The surface of the DUF1737 domain-containing protein covered by this antibody Fv comprised a charged helix, the acidic loop preceding it, and neighbouring strands and loops. All structures and binding effects described here were predicted by computation, and none was measured.

Target sequence: MKVYRFITGPDDAKFCHRVTEALNKGWELAGSPSYAFNAASGVMHCGQAVTKVVEGKEYHPDMKLGEQ

Starting Fv sequence: VH: QVQLVESGGGVVRPGRSLRLSCAASGFTISDYESNWVRQAPGKGLEWVAHISASRNVKMYRDSVKGRFTISRDDSKNTLYLQMNSLRTEDTAVYYCARPDDNAKEYWIPGVQLGVWGLGTTVTVSS VL: DIVMTQSPLSLSVTPGEPASISCRSSQSVEDNDDDDLLDWYLQKPGHSPQLLIYLASKRASGVPDRFSGSGSGTEYTLKISRVEAEDVGVYYCMQSFQLPFTFGQGTKLEIK

Numbering is sequential along each chain, with no antibody scheme applied. Each variant was compared with the parent sequence, meaning the best design at that point.

## Variant 1: CDR-H2 and CDR-H3

The heavy-chain replacements N to G at position 56, W to Y at 107 and P to A at 109 gave predicted binding indistinguishable from that of the parent sequence, which was retained. Glycine lost a hydrogen bond to the target D11 backbone. Tryptophan had lain against target K14, H17 and R18, whereas tyrosine kept only H17. The contacts did not explain why these losses were tolerated.

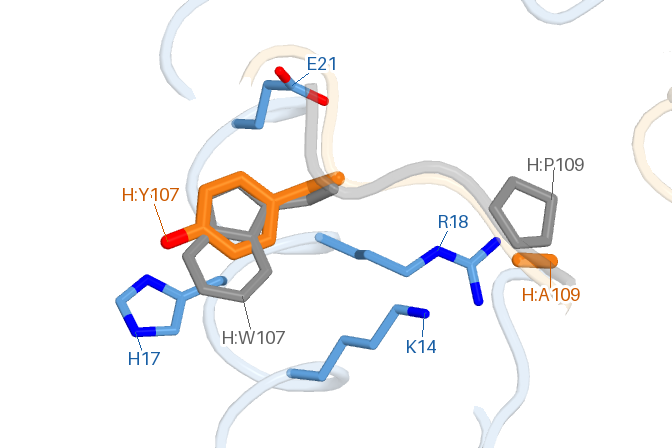
Heavy-chain W to Y at 107 and P to A at 109 near target K14, H17, R18 and E21, with old side chains gray, new ones orange and target residues blue. These views use one predicted model apiece and draw its polar contacts as dashes; the text goes by what most predictions agree on, which may be fewer bonds.

## Variant 2: heavy-chain 54

S to D at heavy-chain position 54 signalled a large predicted affinity gain and was carried forward. Serine had hydrogen-bonded to target D12; aspartate rested against D12 and A13 and bonded to the A13 backbone. A carboxylate plausibly suited the exposed amide at the start of this helix. Heavy-chain S52, V57 and M59 also gained contacts.

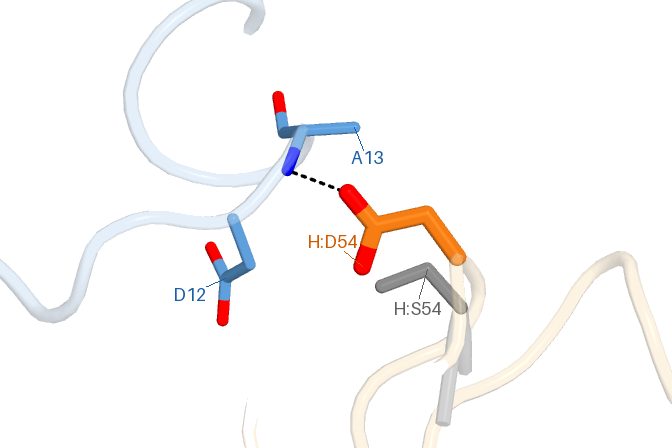
Heavy-chain S to D at 54, with target D12 and A13.

## Variant 3: heavy-chain 110

After G to H at heavy-chain position 110, modelled binding remained comparable, and glycine stayed. Both residues hydrogen-bonded to target K14 through their backbone, an interaction requiring no particular side chain.

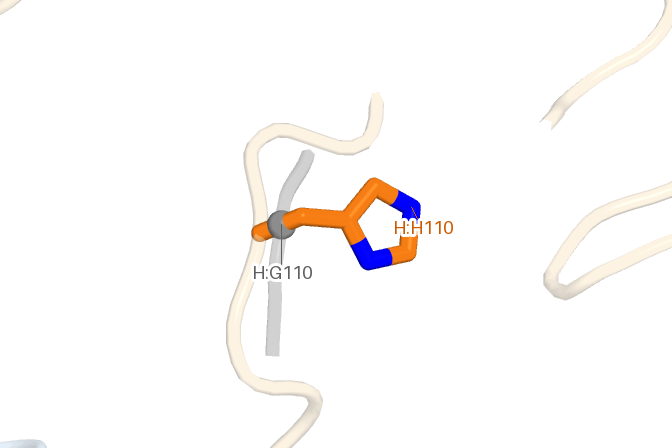
Heavy-chain G to H at 110, with no target residue close enough to draw.

## Variant 4: CDR-H3 and CDR-L3

The sequence containing heavy-chain E to H at position 105 and I to V at 108, plus light-chain L to S at 99, was predicted to bind more tightly and became the parent sequence. The replaced positions kept their contacts, while heavy-chain M59 reached target S41 and light-chain Q98 reached target A40. No single replacement could be credited.

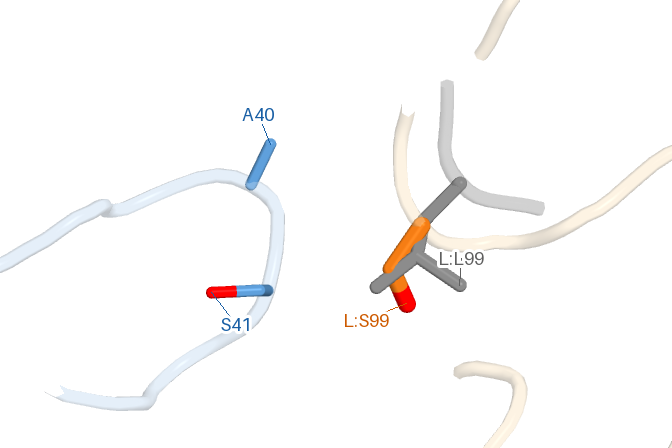
Light-chain L to S at 99, with target A40 and S41.

## Variant 5: heavy-chain 99

I read P to E at heavy-chain position 99 as a predicted gain for binding, and it was carried forward. Proline had made no stable contact, whereas glutamate grazed target K14, suggesting a favourable charge attraction. Heavy-chain W107 also settled against target R18.

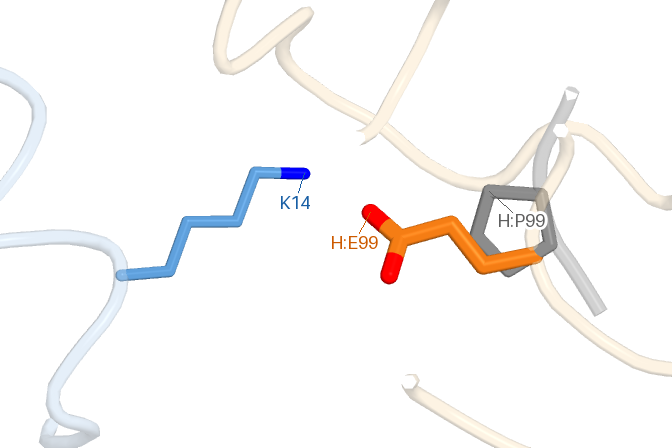
Heavy-chain P to E at 99, with target K14.

## Variant 6: CDR-H1, CDR-H3 and CDR-L3

Set against the parent sequence, heavy-chain E to S at position 33 and P to D at 109, with light-chain S to D at 99, gave far inferior predicted binding. Both aspartates touched the target, but serine abandoned the salt bridge to target K14. That loss was a plausible cause, although it was not isolated.

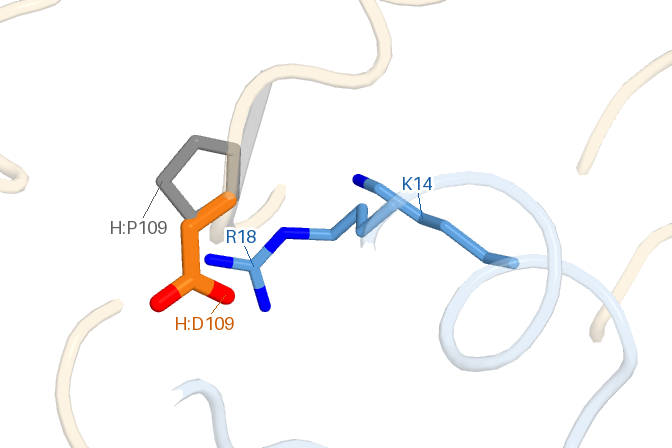
Heavy-chain P to D at 109, with target K14 and R18.

## Variant 7: heavy-chain 108

V to I at heavy-chain position 108 signalled no real change in computed affinity, and valine stayed. The backbone hydrogen bond to target K14 persisted. This reversal suggested that valine had contributed little to variant 4.

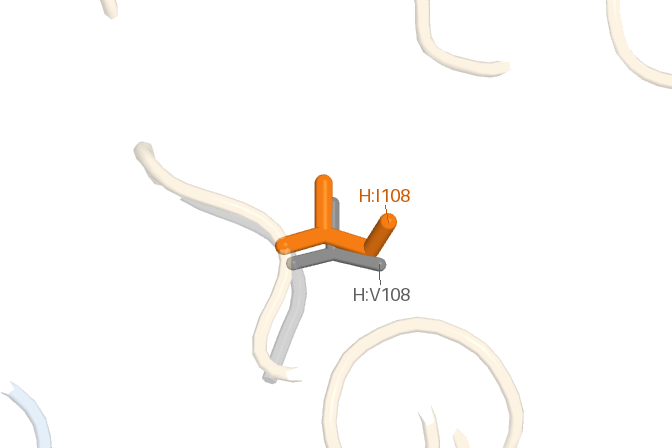
Heavy-chain V to I at 108, with no target residue within drawing range.

## Variant 8: heavy-chain 59, 108 and 109

After heavy-chain M to Y at position 59, V to Y at 108 and P to A at 109, predicted binding deteriorated. Heavy-chain Y59 added target P10 to methionine's contacts, but light-chain Q98 and S99 lost target A40 and S41. The added bulk may have displaced that loop.

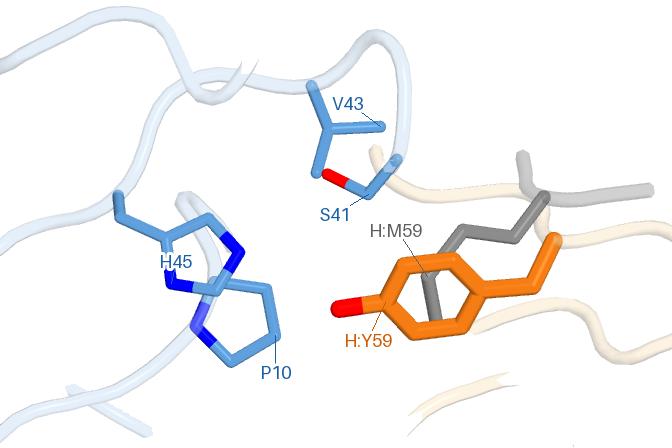
Heavy-chain M to Y at 59, with target P10, S41, V43 and H45.

## Variant 9: heavy-chain 57, 108 and 109

The sequence containing heavy-chain V to W at position 57, V to E at 108 and P to K at 109 was predicted to bind far more loosely. Tryptophan kept target P10 and V43 and hydrogen-bonded to D12, but heavy-chain D54 lost its bond to target A13. The large ring possibly pushed CDR-H2 out of place.

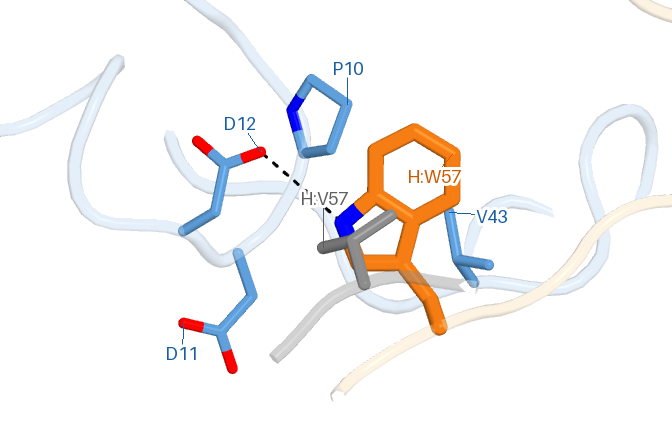
Heavy-chain V to W at 57, with target P10, D11, D12 and V43.

## Variant 10: heavy-chain 107

W to E at heavy-chain position 107 amounted to a predicted loss for binding. Glutamate left target K14, H17 and R18, forming a salt bridge with K25 but approaching the like-charged E21. Heavy-chain V108 also lost its bond to target K14. The new ion pair apparently could not substitute for aromatic packing on the helix.

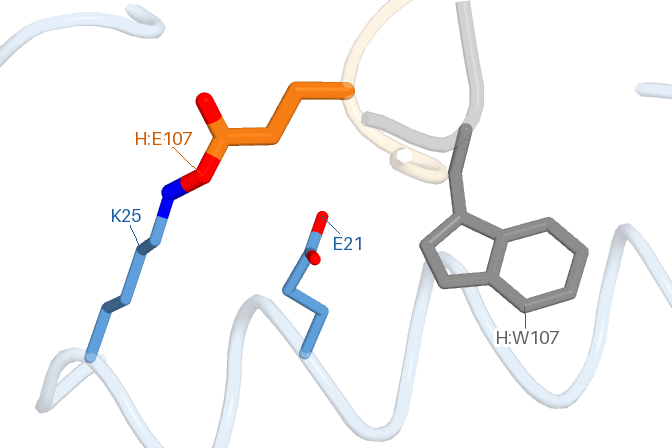
Heavy-chain W to E at 107, with target E21 and K25 and the old binder superimposed on the new pose.

## Variant 11: heavy-chain 57

Compared with the parent sequence, V to I at heavy-chain position 57 gave far inferior predicted binding. Isoleucine still touched target P10, D11, D12 and V43, but heavy-chain D54 and M59 lost packing against target A13 and S41, respectively. The site seemed too tight for even one additional carbon.

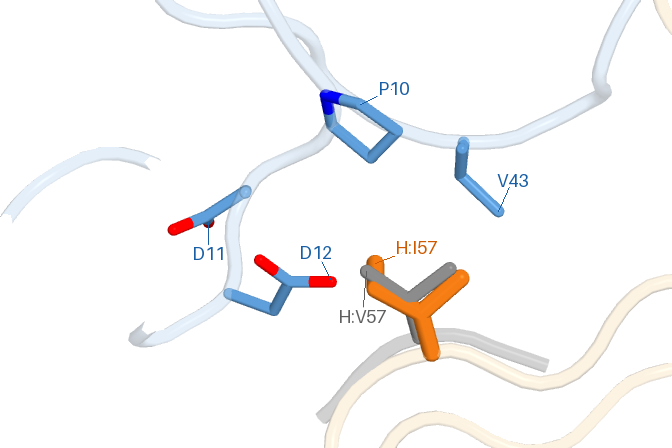
Heavy-chain V to I at 57, with target P10, D11, D12 and V43.

## Variant 12: light-chain 99

S to V at light-chain position 99 registered as neutral for predicted affinity, and serine stayed. Valine kept target S41 and gained A40, which light-chain Q98 relinquished, so the changes may have cancelled.

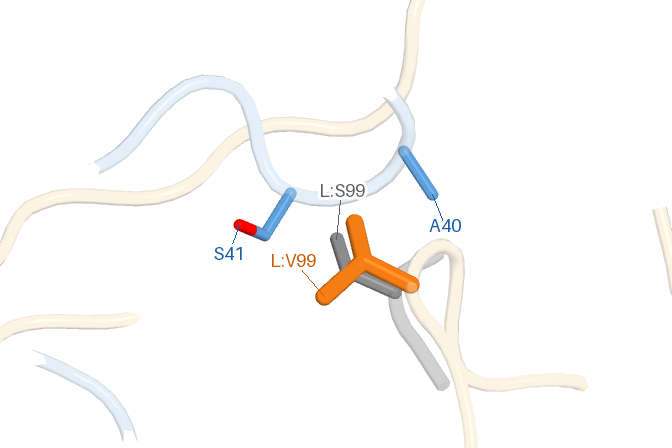
Light-chain S to V at 99, with target A40 and S41.

## Variant 13: heavy-chain 54

After D to S at heavy-chain position 54, modelled binding deteriorated. Serine recovered its hydrogen bond to target D12 but gave up the A13 backbone, supporting the interpretation of variant 2.

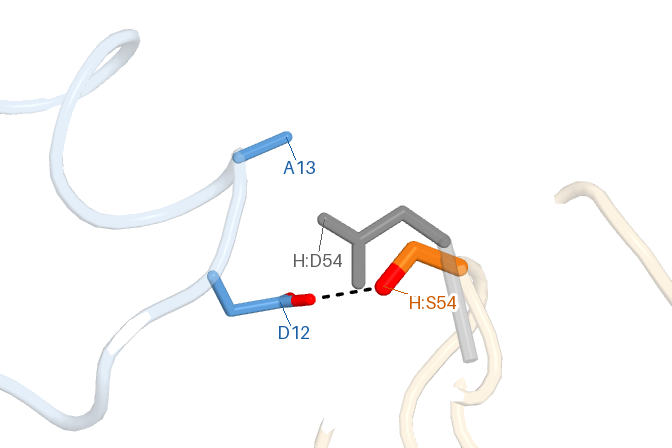
Heavy-chain D to S at 54, with target D12 and A13.

## Variant 14: heavy-chain 59

The sequence containing M to N at heavy-chain position 59 was predicted to bind far more loosely. Methionine had spanned target S41 and V43, whereas asparagine only brushed S41. It was probably too short and polar to cover the hydrophobic valine.

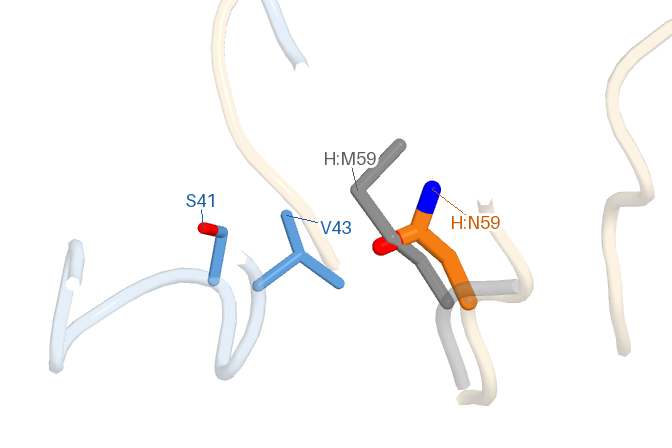
Heavy-chain M to N at 59, with target S41 and V43.

## Variant 15: heavy-chain 52

I read S to T at heavy-chain position 52 as a large predicted loss for binding. Threonine still met target D12, but heavy-chain V57 lost that contact and heavy-chain D54 came close to its negative charge. The added methyl group may have disturbed a closely fitted loop.

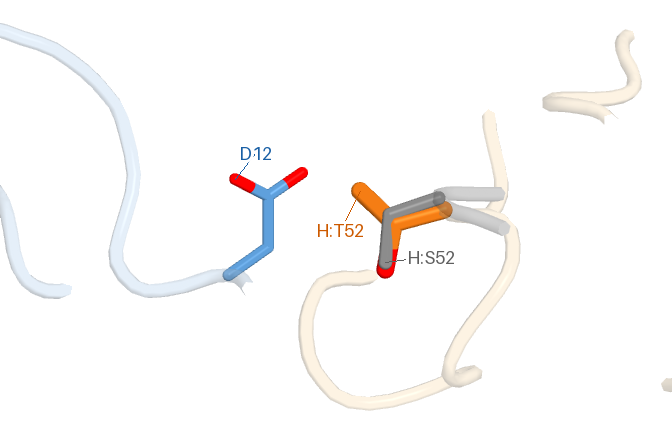
Heavy-chain S to T at 52, with target D12.

## Variant 16: CDR-H3 and CDR-L1

Against the parent sequence, heavy-chain Y to F at position 106, with light-chain N to V at 32 and D to Q at 34, gave far inferior predicted binding. The pose shifted. Where tyrosine had only skimmed target E21, phenylalanine nestled among I7, R18, E21, A22 and W27. However, heavy-chain W107 left target K14 and H17, and light-chain hydrogen bonds to target F6 and K64 disappeared, which perhaps outweighed the new packing.

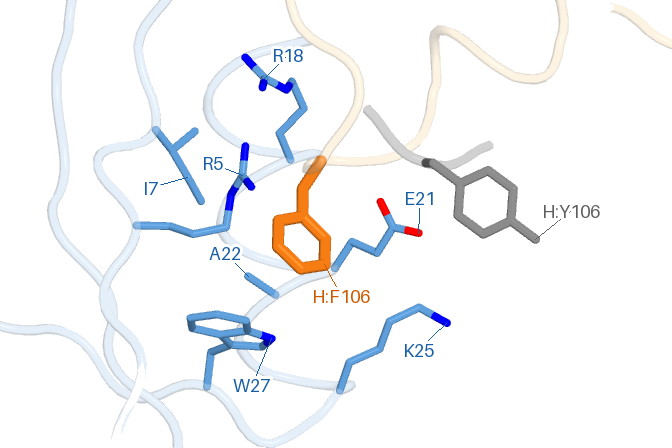
Heavy-chain Y to F at 106, with target I7, R18, E21, A22 and W27 and the old binder superimposed on the new pose.

## Variant 17: CDR-H1 and CDR-H2

Heavy-chain E to Q at position 33, V to I at 57 and M to G at 59 together signalled a large predicted affinity loss. Glutamine lost the salt bridge to target K14, and glycine left target S41 and V43. Isoleucine kept its contacts but had already been damaging alone, so the cost of the other two remained uncertain.

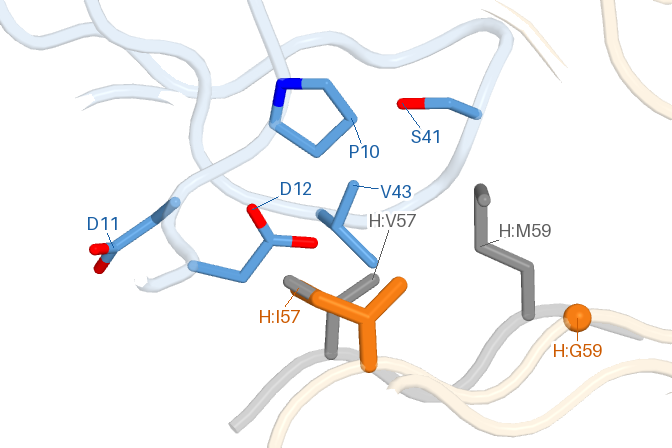
Heavy-chain V to I at 57 and M to G at 59, with target P10, D11, D12, S41 and V43.

## What the predictions favoured

Variant 5 was the best design, with far better predicted binding than the start and a confidently modelled interface. It carried heavy-chain D54, E99, H105 and V108, and light-chain S99.

Final Fv sequence: VH: QVQLVESGGGVVRPGRSLRLSCAASGFTISDYESNWVRQAPGKGLEWVAHISADRNVKMYRDSVKGRFTISRDDSKNTLYLQMNSLRTEDTAVYYCAREDDNAKHYWVPGVQLGVWGLGTTVTVSS VL: DIVMTQSPLSLSVTPGEPASISCRSSQSVEDNDDDDLLDWYLQKPGHSPQLLIYLASKRASGVPDRFSGSGSGTEYTLKISRVEAEDVGVYYCMQSFQSPFTFGQGTKLEIK

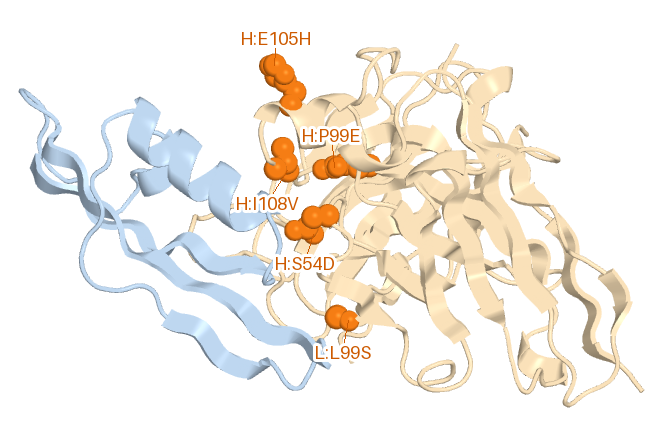
The final complex, with the target pale blue, the binder pale orange and side chains differing from the start as orange spheres.

The predictions chiefly favoured a close fit of CDR-H2 against target P10 to A13 and V43. On the heavy chain, this meant a small serine at 52, aspartate at 54 to accept a backbone hydrogen bond, a compact valine at 57 and a flexible, hydrophobic methionine at 59. Along the target helix, they favoured an aromatic residue at heavy-chain 107 and acidic residues near target K14, at heavy-chain 99 and, less certainly, 33. Light-chain N32, D33, D34 and D35 supplied polar contacts to target R5, F6 and K64, although none was varied alone.

Heavy-chain 108 and 110, which bonded through their backbones, tolerated some variation, as did light-chain 99. The predictions disfavoured extra bulk at heavy-chain 52 or 57, a short polar residue at 59 and glutamate at 107.